# Designing a minibinder for a WxcM-like domain-containing protein

The target is a WxcM-like domain-containing protein from Methanocalculus sp.

Target sequence: MDDICLKREKHIRDDGWLCELVSSKYSDEPFTGIHTYVVSVNPGCSRADHYHKKKEEWISITSGRVILSLEWVQGGRREEIVLDAESEGCRIIYIMPFVAHKIQNVSQGSSSIIVFSTMPEEEGDTIPYHIG

Starting binder sequence: QKLTPRQKKLLALAAEIKAALASLGITEEQKKLAETDPESSAGFKNMAEDRVKDAEEYVKSGGDDEGELQNLVGRAKRFLKFAQEALEKENQ

Co-folded model of the target and the binder:
Amino acid sequence: MDDICLKREKHIRDDGWLCELVSSKYSDEPFTGIHTYVVSVNPGCSRADHYHKKKEEWISITSGRVILSLEWVQGGRREEIVLDAESEGCRIIYIMPFVAHKIQNVSQGSSSIIVFSTMPEEEGDTIPYHIG
Amino acid sequence: QKLTPRQKKLLALAAEIKAALASLGITEEQKKLAETDPESSAGFKNMAEDRVKDAEEYVKSGGDDEGELQNLVGRAKRFLKFAQEALEKENQ
């Protein structure tokens, strides 16, 4: 897991928090040319349940709480990671090709995730895959 | 036929990555690992080779966007690095 996790500082104040995900202060910054979007997940819902043939993704939670499930489709490695926007730290999780992922909202409200991706959606790149 | 300066730079970098991939001392036994383990040296080498091909096709199609060119090189470099690290582990 530490091999796929980029750590970021979180600045917590009385009125909220701030996490700098992309900054020249980090030497592990891979994000030049990155396609970026936000995903919202309603209570009781999950998203993704697929893997990509070419796309790489880095994800970070921006609100709520999710369980990120990862399964390496050809090696059998599995990881479950709890991402909580209220946690003390801030993490970016790298998802390489052929790693299936599912994002399950476990909060009572909506959860949201920012995604940094190497490419926009391309036909044939996203393969449905059920993580049990 | 006429390449822009950015396209020429990308092709040169792609050629460097291709040469580095070809120079990896991956044995025939290690190549078989790619059939069952994409995170083997040969598995990552295959992914890196595919990303080099993607970069070459982008230029062939006339692509000249600086951000996309940097992204294409970055993808290939990441998998080359992964291949080198996996190979080192496999060789002890």

All structures and binding effects described here are computed predictions, and none has been measured.

## Helix 4 and its neighbour

Is the R78->K variant expected to keep, gain or lose binding to the target?

Result: It is likely to lose binding, so the starting design remains the incumbent, the best design so far. Lysine preserves the positive charge at this position in binder helix 4. Neither design can be placed reliably on the target, so contacts cannot explain the loss.

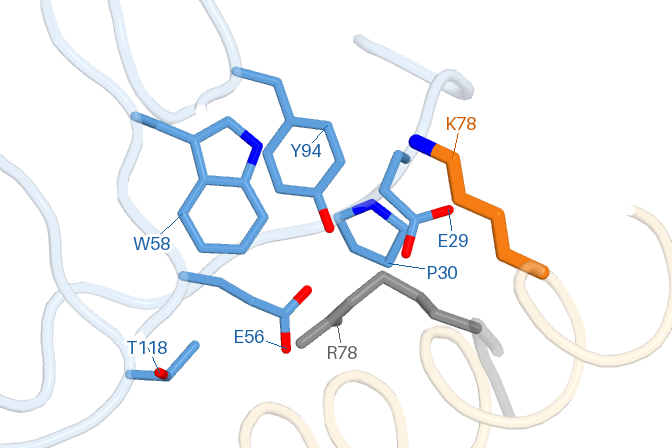
R78->K beside target P30, E56 and W58, with the old side chain gray, the new one orange and target residues blue. Dashes in these pictures mark polar contacts in a single prediction; the description keeps to bonds found in a majority of the models.

Does the R51->Y/R78->L variant still hold onto the target as well as the incumbent?

Result: No, it is predicted to hold on less well and is dropped. Arginines in binder helices 3 and 4 give way to uncharged, more hydrophobic residues. The binding mode remains uncertain, and the effects of the edits cannot be separated.

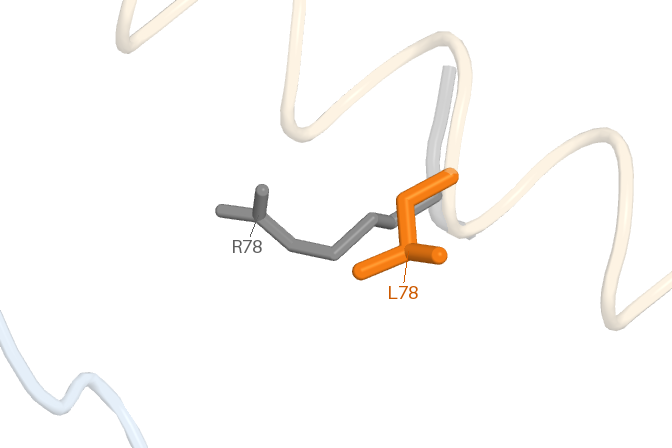
R78->L, with the old binder laid onto the new pose and no target residue near enough to draw.

Would Q70->M/N71->D disrupt binding to the target?

Result: Yes, predicted binding weakens, and the starting design stays. Neighbouring amides in binder helix 4 become a hydrophobic methionine and an acidic aspartate, but there is still no trustworthy pose from which to infer a cause.

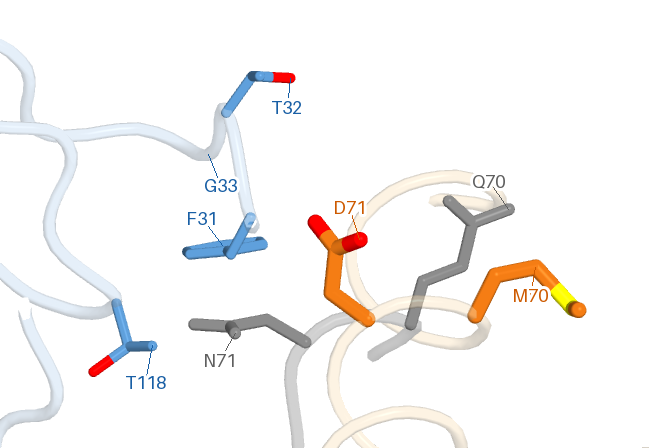
Q70->M/N71->D beside target F31, T32, G33 and T118.

Should we expect the N71->G/R75->S variant to keep, gain or lose binding?

Result: It is likely to gain binding, and both edits are carried forward. The binder now has a credible pose, in which its S75 hydrogen-bonds to target E56 and its G71 just grazes target T32 and G33. Smaller side chains may let helix 4 settle against the target, though neither edit can be credited alone.

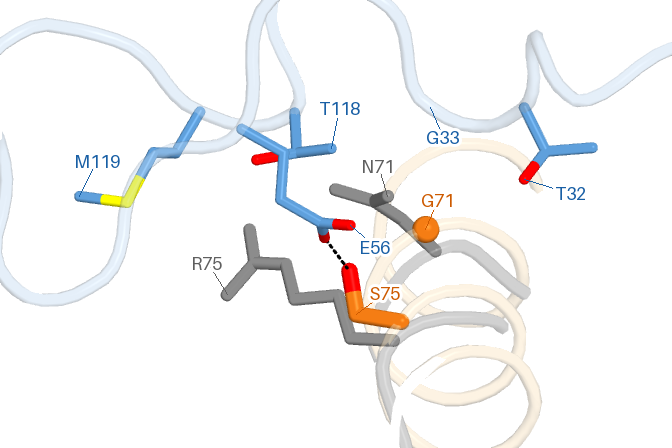
N71->G/R75->S beside target T32, G33 and E56.

## Helix 2 and the adjoining loop

Does the P38->L variant hold onto the target as well as before?

Result: Yes, and it is predicted to hold on even better, so L38 joins the incumbent. In this binder loop, leucine rests against target Q74 and F98, just as proline does. Nearby, the backbone of binder E35 gains a hydrogen bond to target Q74, while binder E39 forms a salt bridge with target R77 but also approaches the like-charged target D3. Removing the rigid proline may let the loop fit better.

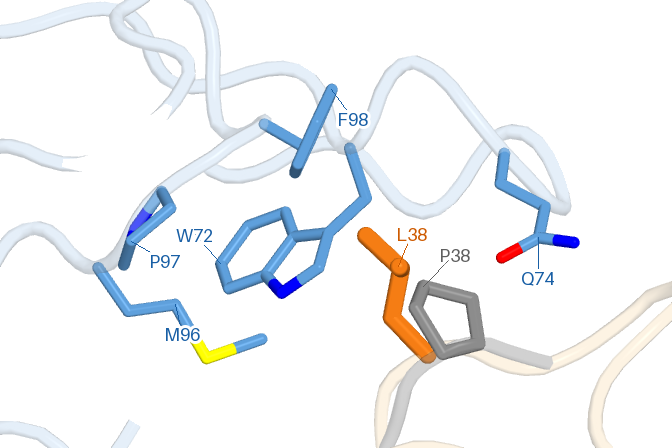
P38->L beside target W72, Q74 and F98, with the old binder laid onto the new pose.

Would A34->H disrupt binding?

Result: No, predicted binding looks undisturbed, but with no clear gain the incumbent keeps A34. This alanine in binder helix 2 hydrogen-bonds through its backbone to target Q74, whereas histidine only brushes that residue. The bond therefore appears dispensable.

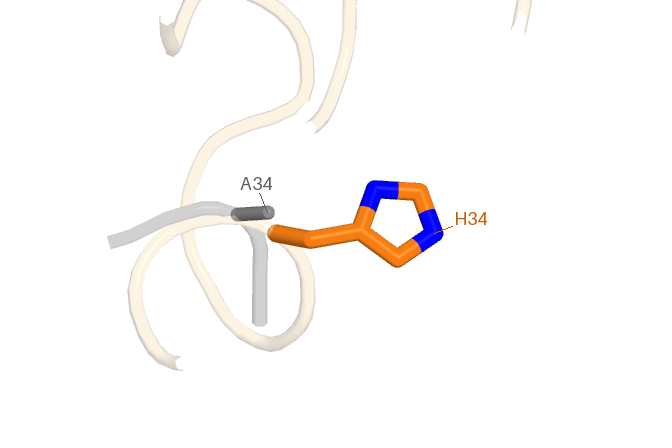
A34->H, with no target residue close enough to be shown.

Is the E39->F variant expected to keep, gain or lose binding?

Result: It is likely to gain binding and becomes the incumbent. The binder's loop glutamate pairs with target R77 and touches M96, but lies near the negative D3. Phenylalanine instead nestles against target W72, G75, M96, F98 and V99. Covering this largely hydrophobic patch probably outweighs the lost salt bridge.

Elsewhere, binder M47 shifts from target M96 to F98, and binder E35 loses its backbone bond to target Q74. Binder R78 gains a hydrogen bond to target T32, while binder R51 comes near the like-charged target K54.

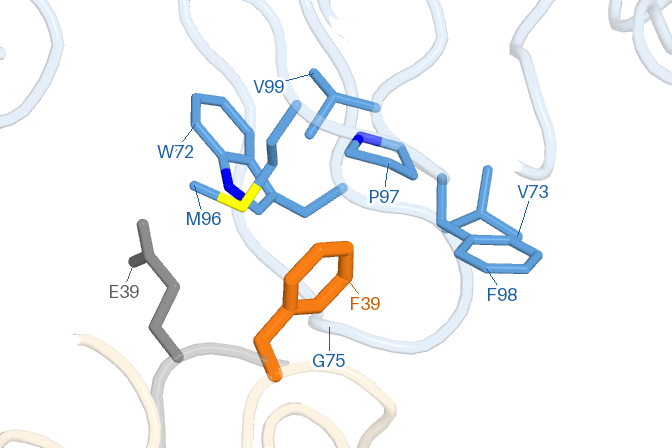
E39->F beside target W72, G75, M96, F98 and V99.

Does the D37->L/L38->D variant still hold on as well as the incumbent?

Result: No, it is predicted to hold on far less well and is discarded. Binder D37 only skims target Q74 and G75, and L37 finds no lasting contact. Binder L38 leans on target Q74 and F98, whereas D38 lies against target W72 and G75 and hydrogen-bonds to the G75 backbone. Meanwhile, binder F39 loses its packing with target G75, F98 and V99. Together, the edits seem to pull the aromatic ring off much of its patch.

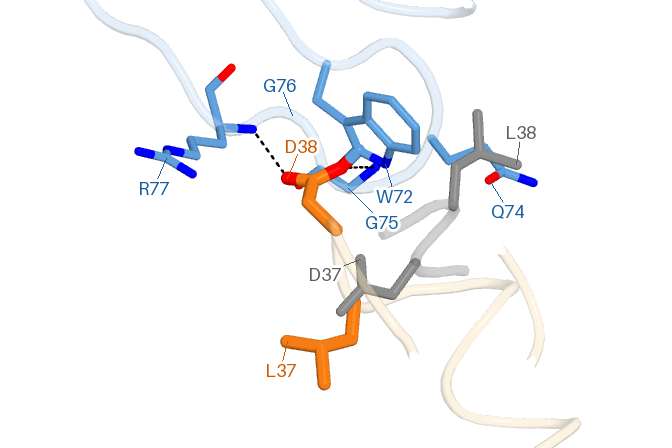
D37->L/L38->D beside target W72, Q74 and G75, with the old binder laid onto the new pose.

## Around target M96 and P97

Would D37->E/F79->K disrupt binding to the target?

Result: Yes, predicted binding is severely disrupted, and neither edit is kept. Binder E37 remains marginal, like the aspartate it replaces, with only a light touch on target Q74. In helix 4, binder F79 lies against target E56 and P97; K79 still meets P97 and forms a salt bridge with E56. Losing the aromatic ring is the more plausible cause, although this variant does not isolate it.

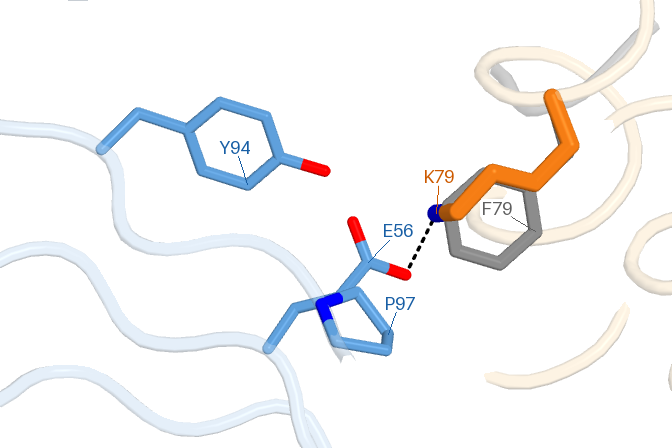
F79->K beside target E56, Y94 and P97.

Should the F39->V variant be expected to keep, gain or lose binding?

Result: It is likely to lose a great deal of binding, so F39 stays. The binder's phenylalanine spans target W72, G75, M96, F98 and V99, while valine scarcely reaches W72. Both side chains are hydrophobic, which suggests that this patch also demands size and reach.

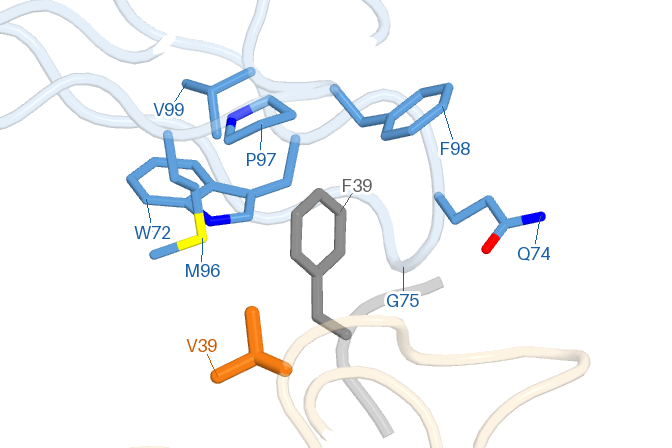
F39->V beside target W72, G75, M96, F98 and V99.

Does the F44->L variant still hold onto the target as well as before?

Result: Yes, it is predicted to hold on about as well, and the incumbent retains F44. In binder helix 3, phenylalanine sits against target M96, which leucine hardly touches. Binder F79 gains contact with target M96, perhaps compensating, while binder R78 loses its hydrogen bond to the target P30 backbone.

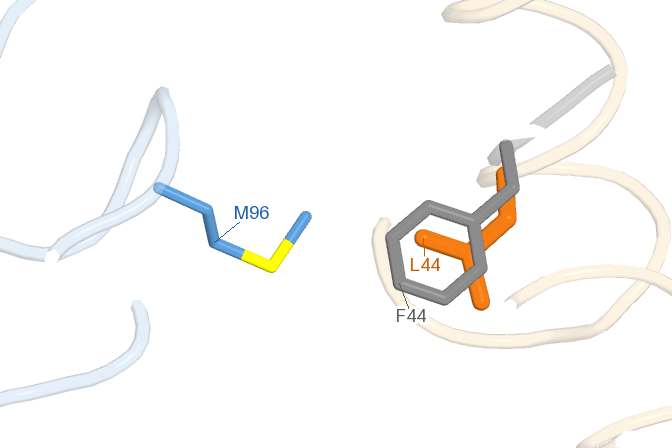
F44->L beside target M96.

## Helices 3 and 4 near target T32, K54 and E56

Would Q70->F disrupt binding?

Result: No, modelled binding looks undisturbed, and Q70 stays. This glutamine in binder helix 4 makes only glancing contact with target T32, whereas phenylalanine presses against it. A small, polar threonine may offer too little hydrophobic surface to reward the ring.

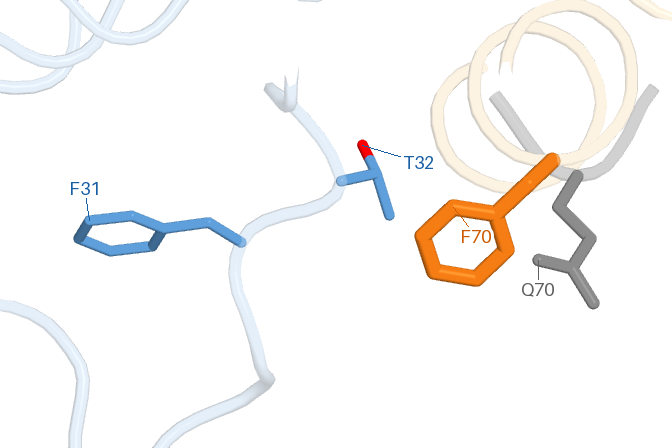
Q70->F beside target F31 and T32.

Is the R51->Y variant expected to keep, gain or lose binding?

Result: It is likely to keep it at about the same level, leaving the incumbent unchanged. R51, in binder helix 3, lies against target K54 despite their shared positive charge. Tyrosine removes that pairing and hydrogen-bonds to the K54 backbone. Binder M47 also gains contact with target P97, and binder F82 with target M96. These changes look favorable, so the contacts do not explain the lack of improvement.

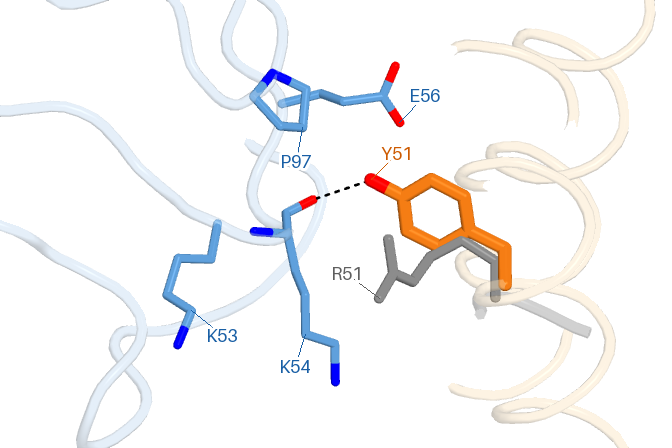
R51->Y beside target K53, K54, E56 and P97.

Does the R78->E variant hold on as well as the incumbent?

Result: No, it is predicted to hold on far less well, so R78 stays. From binder helix 4, arginine forms a salt bridge with target E56, rests on W58, and hydrogen-bonds to T32 and the P30 backbone. With glutamate, the binder no longer has a reliable pose. Its shorter, negative side chain cannot donate those hydrogen bonds and would probably repel target E56.

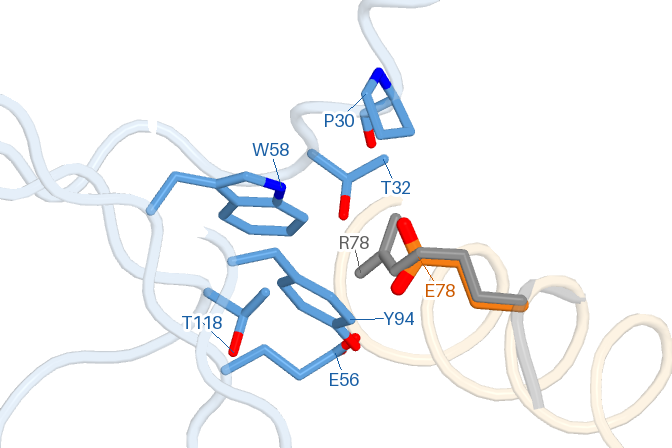
R78->E beside target P30, T32, E56 and W58, with the variant laid onto the earlier design's pose.

Would F79->R disrupt binding to the target?

Result: Yes, predicted binding falls sharply, and the edit is rejected. Binder F79 fits against target E56 and P97, whereas arginine makes only faint contact with them. Binder R51 also loses touch with target K54. Taken with the earlier variant containing K79, this suggests that the site prefers a hydrophobic ring to a positive charge, despite the acidic E56.

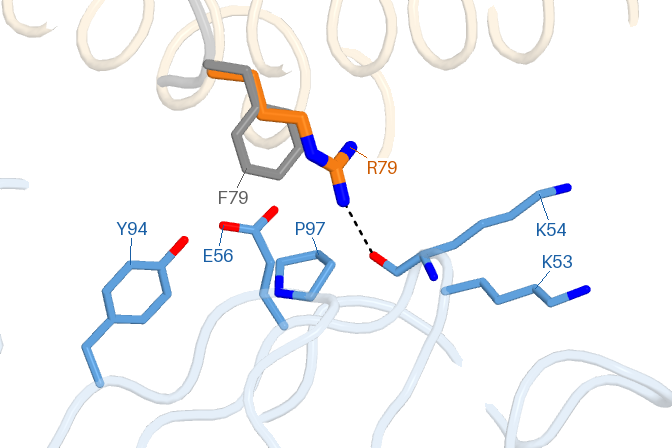
F79->R beside target K54, E56, Y94 and P97.

Should we expect the G71->D variant to keep, gain or lose binding?

Result: It is likely to gain binding and becomes the incumbent. Where binder G71 only grazes target T32 and G33, aspartate hydrogen-bonds to both the side chain and backbone of T32 and fits against T32 and T118. Binder R51 leaves target K54 and hydrogen-bonds to the target T118 backbone. Binder E68 gains contact with target I34, and binder Q70 with target T32, while binder R78 gives up its bond to T32.

A short hydrogen-bond acceptor seems well suited to this target loop. D71 also appears in the weaker-predicted Q70->M/N71->D variant, but there it accompanies binder M70, R75 and the original loop, so its benefit probably depends on its surroundings.

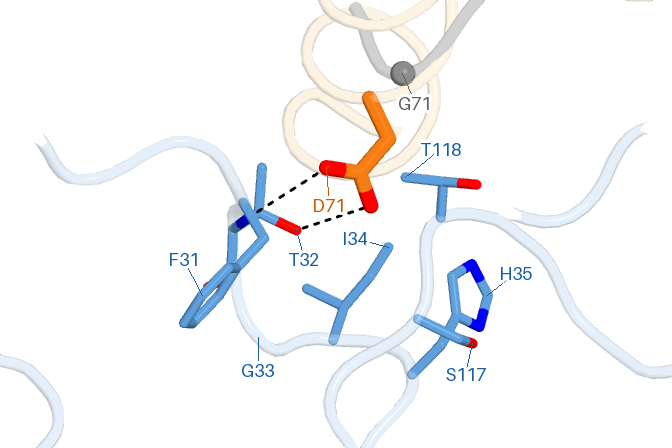
G71->D beside target T32, G33, I34 and T118.

## The whole interface

The best design overall carries P38->L/E39->F/N71->D/R75->S. It is predicted to bind far better than the starting design, and its interface is modelled with confidence.

Final binder sequence: QKLTPRQKKLLALAAEIKAALASLGITEEQKKLAETDLFSSAGFKNMAEDRVKDAEEYVKSGGDDEGELQDLVGSAKRFLKFAQEALEKENQ

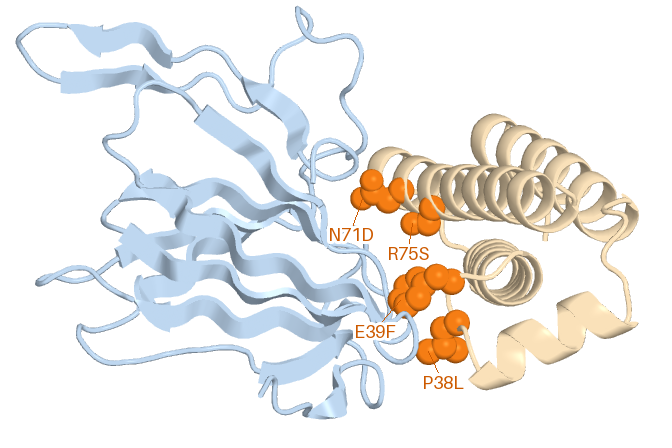
The final complex, with the target pale blue, the binder pale orange and side chains that differ from the start as orange spheres.

The predictions favor a large aromatic side chain at binder position 39, covering the target patch around W72, M96, F98 and V99. Binder L38 and M47 add contact with target F98. Phenylalanine is also favored at binder position 79, against target E56 and P97.

On the polar side, they favor binder R78 reaching target E56 and W58, and binder D71 hydrogen-bonding to target T32. These accompany a small S75 that bonds to target E56, although the serine's own contribution is never isolated. Binder positions 34, 44, 51 and 70 tolerate the single edits tried, without clear gain.

For predicted binding, the binder changes to avoid are shrinking F39, reversing the charge of R78, putting a positive charge at position 79, and swapping D37 with L38. At positions 39 and 79, the predictions favor a well-packed ring even over a charged residue that forms a salt bridge.